Substitutions in a nanobody directed at a Spirochaetota YdhG-like domain-containing protein

Target, the YdhG-like domain-containing protein: MKVEIQHYISQFPENIQQKLLRIREILYEEVPDADEAIKYQLPTIIWHGNLIHYGAFKNHIGIYPSPNVLEQLKEEIKEYTTSKGAIQFNNVKELPEDLIRKIVIMRKIEKTEEINKSKV

Starting nanobody (VHH): QVKLEESGGGLVQAGGSLRLSCAASGSTDSLYTMGWFRQAPGKEREFVADISLDTGRTYYADSVKGRFTIYRDNYKNTVYLQMNSLKPEDTAVYYCNAVEEDDLEQYWGQGTQVTVSS

Predicted complex (target, then binder):
Amino acid sequence: MKVEIQHYISQFPENIQQKLLRIREILYEEVPDADEAIKYQLPTIIWHGNLIHYGAFKNHIGIYPSPNVLEQLKEEIKEYTTSKGAIQFNNVKELPEDLIRKIVIMRKIEKTEEINKSKV
Amino acid sequence: QVKLEESGGGLVQAGGSLRLSCAASGSTDSLYTMGWFRQAPGKEREFVADISLDTGRTYYADSVKGRFTIYRDNYKNTVYLQMNSLKPEDTAVYYCNAVEEDDLEQYWGQGTQVTVSS
Repeated sequence: MKVEIQHYISQFPENIQQKLLRIREILYEEVPDADEAIKYQLPTIIWHGNLIHYGAFKNHIGIYPSPNVLEQLKEEIKEYTTSKGAIQFNNVKELPEDLIRKIVIMRKIEKTEEINKSKV
Repeated sequence: QVKLEESGGGLVQAGGSLRLSCAASGSTDSLYTMGWFRQAPGKEREFVADISLDTGRTYYADSVKGRFTIYRDNYKNTVYLQMNSLKPEDTAVYYCNAVEEDDLEQYWGQGTQVTVSS
């Protein structure tokens, strides 16, 4: 884990730190060759550019995959607070780990398709 | 909409100092970070520094650590970049940047020129 990511995570209460670490673990399980950095003050998975941002806010954890991924999942994410390109997970509930993993898989597929189109 | 207005650029000799200011106005309630990027002629825009509007945490590019300090005025939606020990390599247009929390959308100022003569 890069020092800057460790410093970011360490600023939060223990329960939020464990959620952030679990999200990071899921991300690396699906994208094991990814790099990581802080972008926009947020932990960011880098795989052929910025893949996913994640981080903690006052009352939720946010994950930022893409507008297209969230649109494709719109029925599955109805109960969550969302914006165009972000989904929020309330701090008082357990992480929906299966949903998060699906989001990561779909975002990786989307990035792969973007790469293939740019080879034309 | 968010508007960003930079000031404080100019010409300075190497070893000198400048302070840049950026004031945010408009729909500022969702802003998460404010900061600075720079672009020298023929180069890509590069990150310089930013500050969290929630926590005050700062990040710096390696090339400016120890020389530049970012800070904010809590009451004015204004951030400052104190640039000390300036080098000719710091010559660039400096852009204020703000990022909103909801979608990480970015807002940009028009830029202010910083020129460091040897």

The starting site comprised target loop residues Tyr40, Gln41 and Ser83 to Gly85, and strand residues Ile38, Leu42, His53, Phe57 and Tyr64. The target's N-terminal helix lay nearby. All structures and binding outcomes were computed, not measured. Numbering is sequential along each chain, and "the parent" means the best design so far.

1. Y32D/S52T/R57S/E101R altered all three binding loops (CDRs). Binder Tyr32 had touched target Gln41, Leu42 and Phe57, Ser52 and Arg57 had met target Gln41, and Glu101 had contacted target Phe57 and Tyr64. The variant showed a large loss of predicted affinity. No reliable pose emerged, though placing a charge against target Leu42 and Phe57 may have contributed.

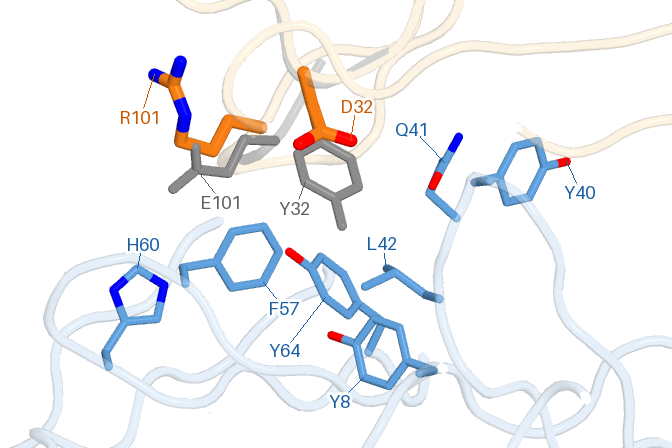
Y32D/E101R laid onto the parent's pose, with old side chains gray, new ones orange and target residues, including Leu42 and Phe57, blue. In every panel, a dashed line is a polar contact in that particular model; only those that persist from model to model count as bonds in the text.

2. V99N/E101H replaced two CDR3 residues that had rested on target Tyr40 and Phe57, respectively. Calculations indicated that the pair strongly disfavored complex formation. The binder could not be placed with confidence, but polar asparagine was plausibly a poor replacement for valine against an aromatic ring.

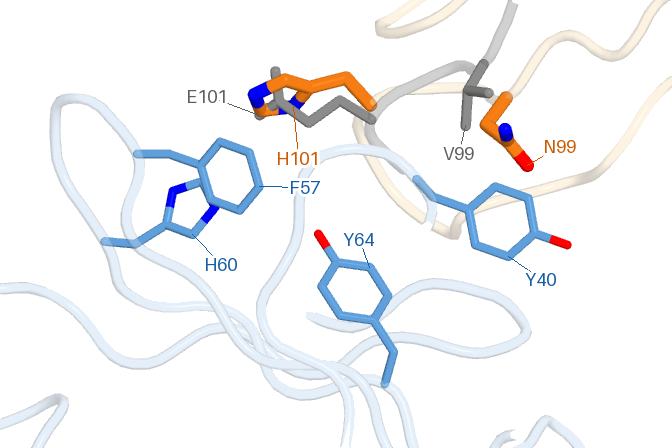
V99N/E101H with target Tyr40, Phe57, His60 and Tyr64.

3. D54N neutralized a CDR2 residue that had no steady target contact. The target was predicted to find this binder an essentially unchanged partner, and the parent was kept. Binder Asn54 only grazed target Phe57, suggesting that the charge mattered little.

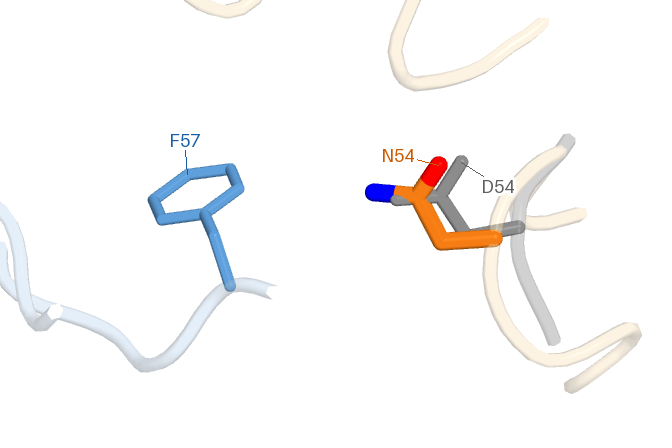
D54N with target Phe57.

4. Y59H shrank a CDR2 ring that had lain against target Ile38 and Gln41. It left modelled affinity about the same and was not retained. Binder His59 merely brushed target Gln41, while binder Arg57 gained contact with target Tyr8, perhaps compensating.

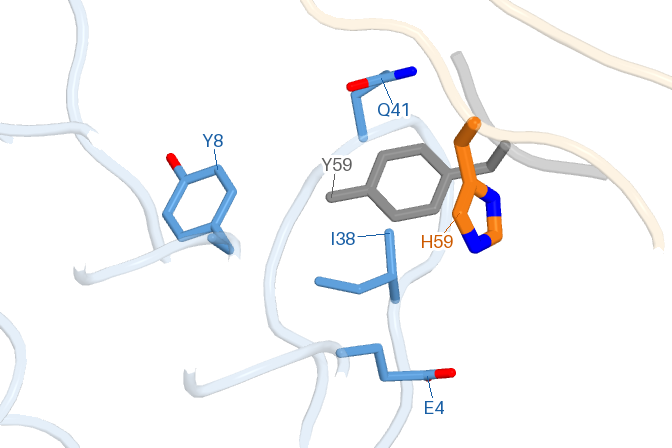
Y59H with target Tyr8, Ile38 and Gln41.

5. Y32N/Y59E removed two binder rings, one from target Gln41, Leu42 and Phe57, the other from target Ile38 and Gln41. The result was a predicted affinity loss, with no dependable pose. As in trial 1, a small polar residue at binder position 32 may have suited the hydrophobic patch poorly.

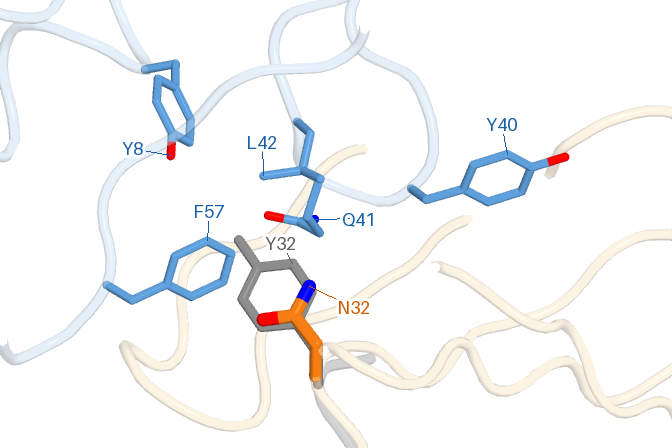
Y32N with target Gln41, Leu42 and Phe57.

6. Y32F/D50W/R57S/Q106E changed three binder residues that had hydrogen-bonded to target Gln41, plus Gln106, which had bonded to target Tyr40. Calculations indicated that the set favored complex formation, and it became the parent. Those bonds gave way to packing: Phe32 on target Leu42 and Phe57, Trp50 on target Gln41, and Glu106 on target Tyr40. CDR2 also engaged the helix, with Thr55 and Ser57 at target Gln11 and Tyr59 shifting to target His7. Broader packing may have outweighed the lost bonds, although no substitution was isolated.

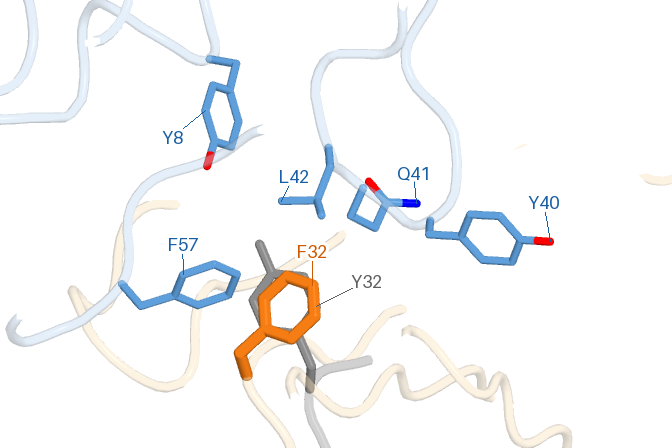
Y32F with target Gln41, Leu42 and Phe57.

7. V99I/E101Y enlarged the CDR3 residues lying on target Tyr40 and Phe57. The resulting binder was a tighter predicted partner and became the parent. Both positions kept their contacts, while Ile99 added target Gln41 and Tyr101 added target His60. The extra nonpolar surface probably covered the site more fully.

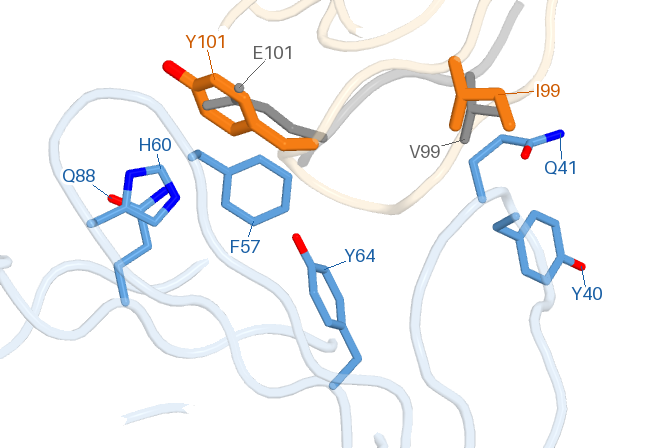
V99I/E101Y with target Tyr40, Gln41, Phe57 and His60.

8. Y59R/E106Y replaced binder residues that had leaned on target His7 and Tyr40, respectively. The pair lowered modelled affinity. Arg59 scarcely reached target Ile38, and Tyr106 simply maintained the contact with target Tyr40. Lost helix packing or the more positive charge may have been responsible.

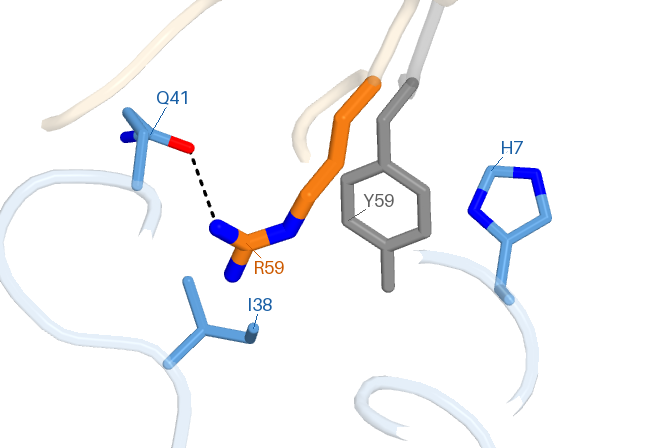
Y59R with target His7, Ile38 and Gln41.

9. T33V/T55P/S57H/Y101Q altered binder contacts with target Gln41 (from Thr33), Gln11 (from Thr55 and Ser57), Phe12 (from Thr55), and Phe57 and His60 (from Tyr101). A large predicted affinity loss followed. Binder Val33 and His57 kept their partners, but Pro55 disengaged and Gln101 lost target His60. Proline cannot donate a hydrogen bond as threonine can, and a new salt bridge from binder Asp54 to target Lys58 apparently did not offset the losses.

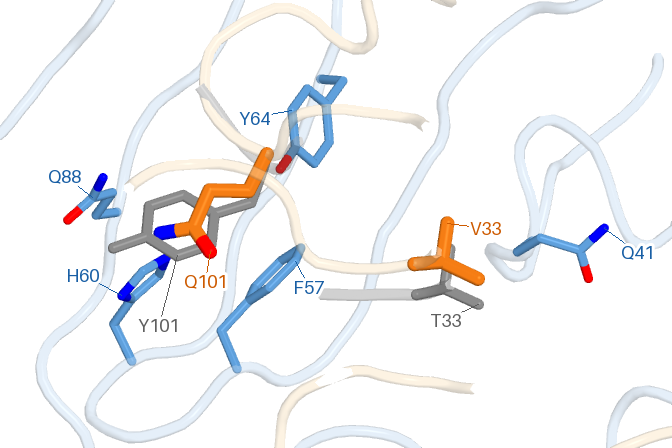
T33V/Y101Q with target Gln41, Phe57 and His60.

10. T33A/W50D/I99V/Y101E shortened three binder side chains touching target Gln41 and one spanning target Phe57 and His60. By calculation, the set disfavored complex formation. Binder Ala33 and Asp50 still met target Gln41, but Val99 did not, and Glu101 lost target His60. Undoing trial 7 was a likely contributor.

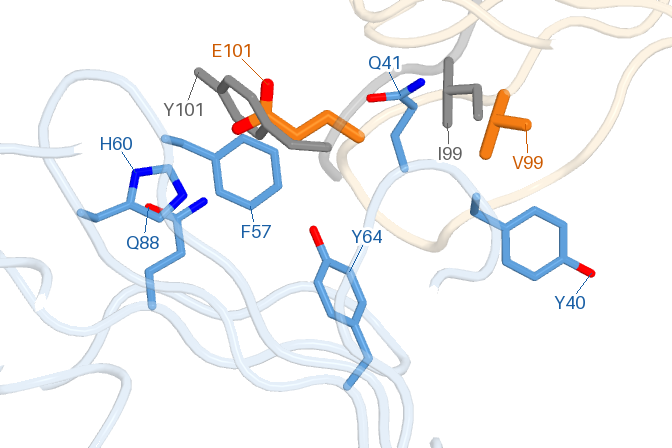
I99V/Y101E with target Tyr40, Gln41, Phe57 and His60.

11. S52Y enlarged a CDR2 serine that had only skimmed target Gln11. With it, the binder was predicted to be a tighter partner and became the parent. Tyr52 packed against target Tyr8, Gln11 and Gln41 and hydrogen-bonded to the Gln41 backbone, while binder Tyr59 gained bonds to the backbone of target His7 and Tyr8. The rigid ring and its hydroxyl appeared to bridge the target's helix and loop.

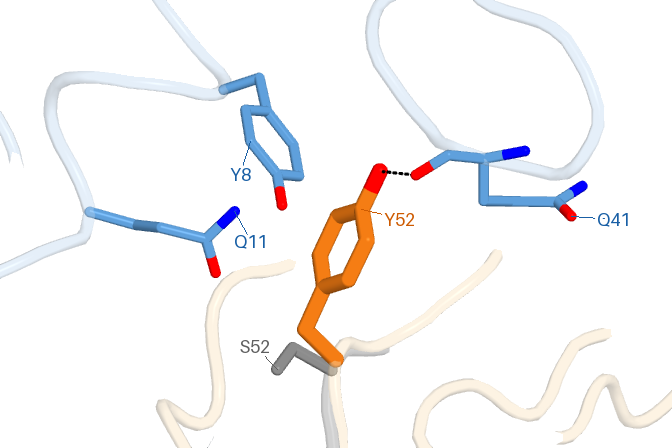
S52Y with target Tyr8, Gln11 and Gln41.

12. Y101M/D102H changed the CDR3 ring on target Phe57 and His60 and its neighbor, whose backbone had bonded to target Ser83. The pair left computed affinity roughly unchanged, and the parent stayed. These contacts all persisted, suggesting that methionine's long nonpolar chain could replace the ring and that the backbone bond did not require aspartate.

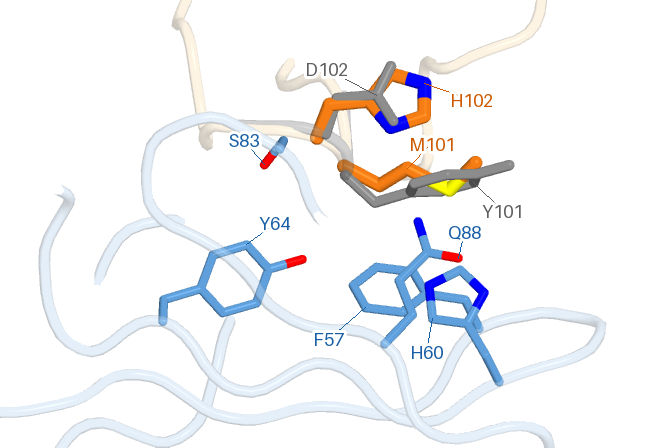
Y101M/D102H with target Phe57, His60 and Ser83.

13. Y52L replaced the binder ring lying among target Tyr8, Gln11 and Gln41. Predicted affinity fell sharply. Leu52 made only glancing contact with target Tyr8 and Gln11, and binder Tyr59 lost its bonds to the helix. Leucine is shorter and lacks a hydroxyl, so hydrophobicity alone seemed insufficient.

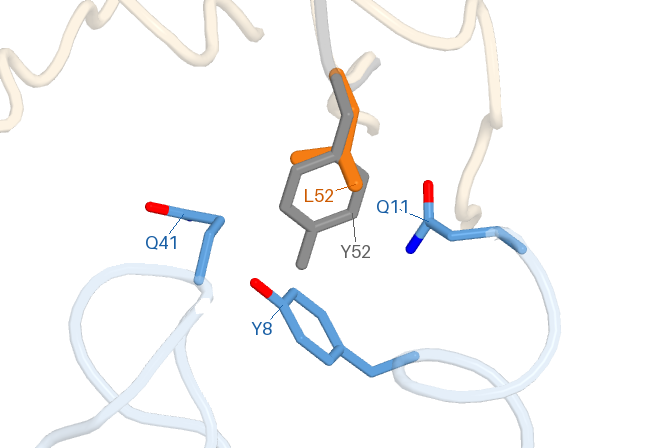
Y52L with target Tyr8, Gln11 and Gln41.

14. T33V/W50D/Y52L/I99V changed three binder residues surrounding target Gln41 and one on target Tyr40. Calculations indicated that the set strongly disfavored complex formation. The binder adopted a different pose, with Val33 on target Tyr40, Leu52 on target Leu42 and Phe57, and Asp50 hardly engaged. Removing both aromatic side chains may have unseated CDR2.

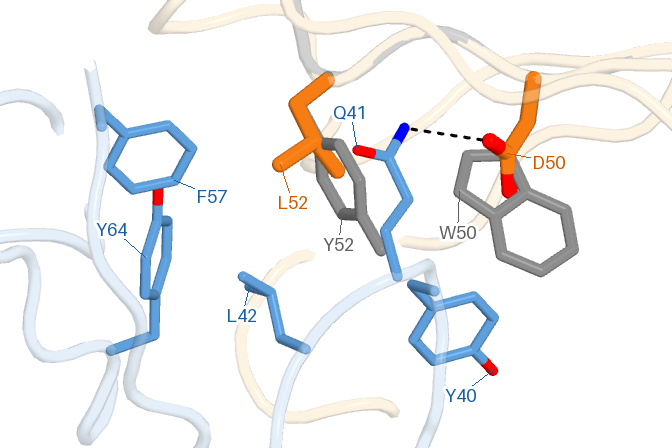
W50D/Y52L with target Tyr40, Gln41, Leu42 and Phe57, the parent laid onto the new pose.

15. Y59S removed the binder ring that had packed against target His7 and bonded to the helix backbone. The variant was predicted to be an about equally tight partner, and the parent was kept. Ser59 made no steady contact, so the contacts did not explain this tolerance, although it echoed trial 4.

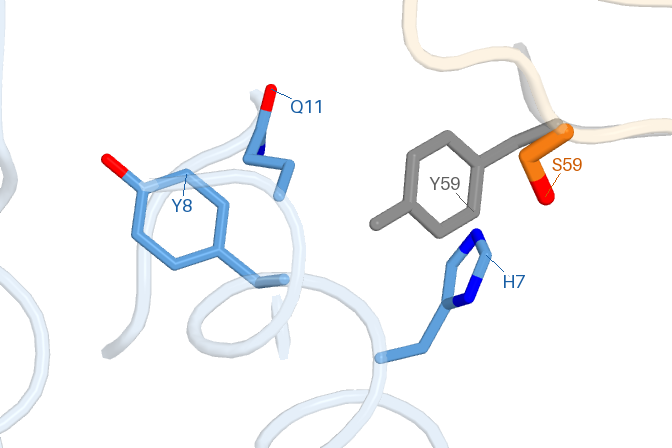
Y59S with target His7, Tyr8 and Gln11.

16. Y52Q/D102S replaced the binder tyrosine bridging target Tyr8, Gln11 and Gln41 and the aspartate bonded to target Ser83. The pair greatly lowered modelled affinity. Binder Ser102 kept the backbone bond, but Gln52 turned to the backbone of target Ala56, Thr55 lost target Gln11, and Trp50 lost target Ile38. Given trial 13, position 52 was the likelier cause.

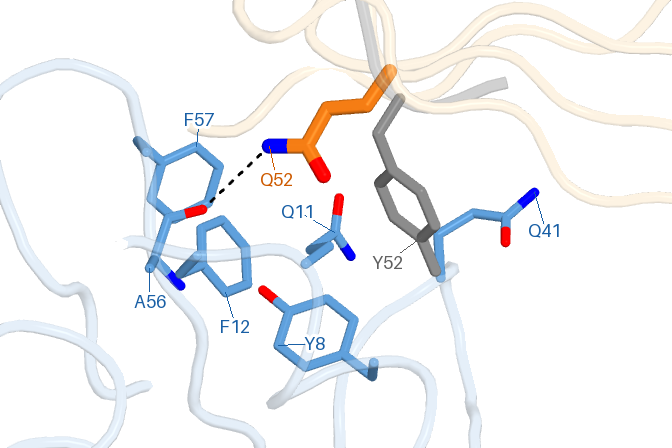
Y52Q with target Tyr8, Gln11, Gln41 and Ala56.

The best design was that of trial 11, which carried Y32F/D50W/S52Y/R57S/V99I/E101Y/Q106E. Its interface was modelled with confidence, and it was predicted to bind far better than the starting nanobody.

Final sequence: QVKLEESGGGLVQAGGSLRLSCAASGSTDSLFTMGWFRQAPGKEREFVAWIYLDTGSTYYADSVKGRFTIYRDNYKNTVYLQMNSLKPEDTAVYYCNAIEYDDLEEYWGQGTQVTVSS

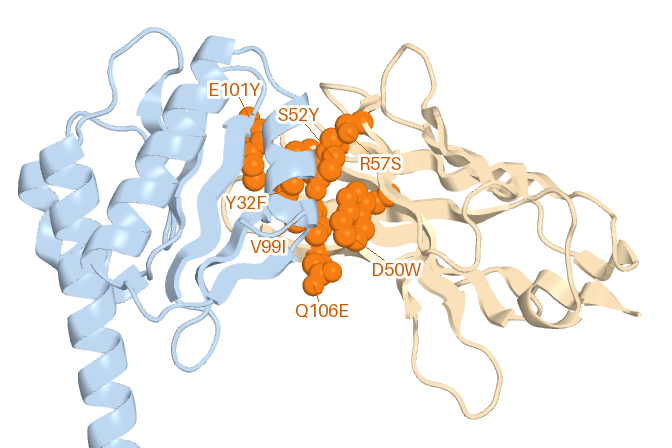
The final complex, with the target pale blue, the binder pale orange and side chains that differ from the start as orange spheres.

The predictions most clearly favored tyrosine at binder position 52, bridging the target's helix and Gln41. On evidence from combined substitutions, they also favored Phe32 on target Leu42 and Phe57, Trp50 on target Ile38 and Gln41, and a hydrogen-bonding Thr55 at target Gln11. In CDR3 they favored Ile99 on target Tyr40, and tyrosine or methionine at 101 across target Phe57 and His60. Binder Asp103 and Leu104 made contacts but were never varied, while positions 54, 59 and 102 tolerated some change. The predictions argued against leucine or glutamine at 52 and, less directly, against small polar residues at 32 or 99, proline at 55, and charged residues at 59 or 101.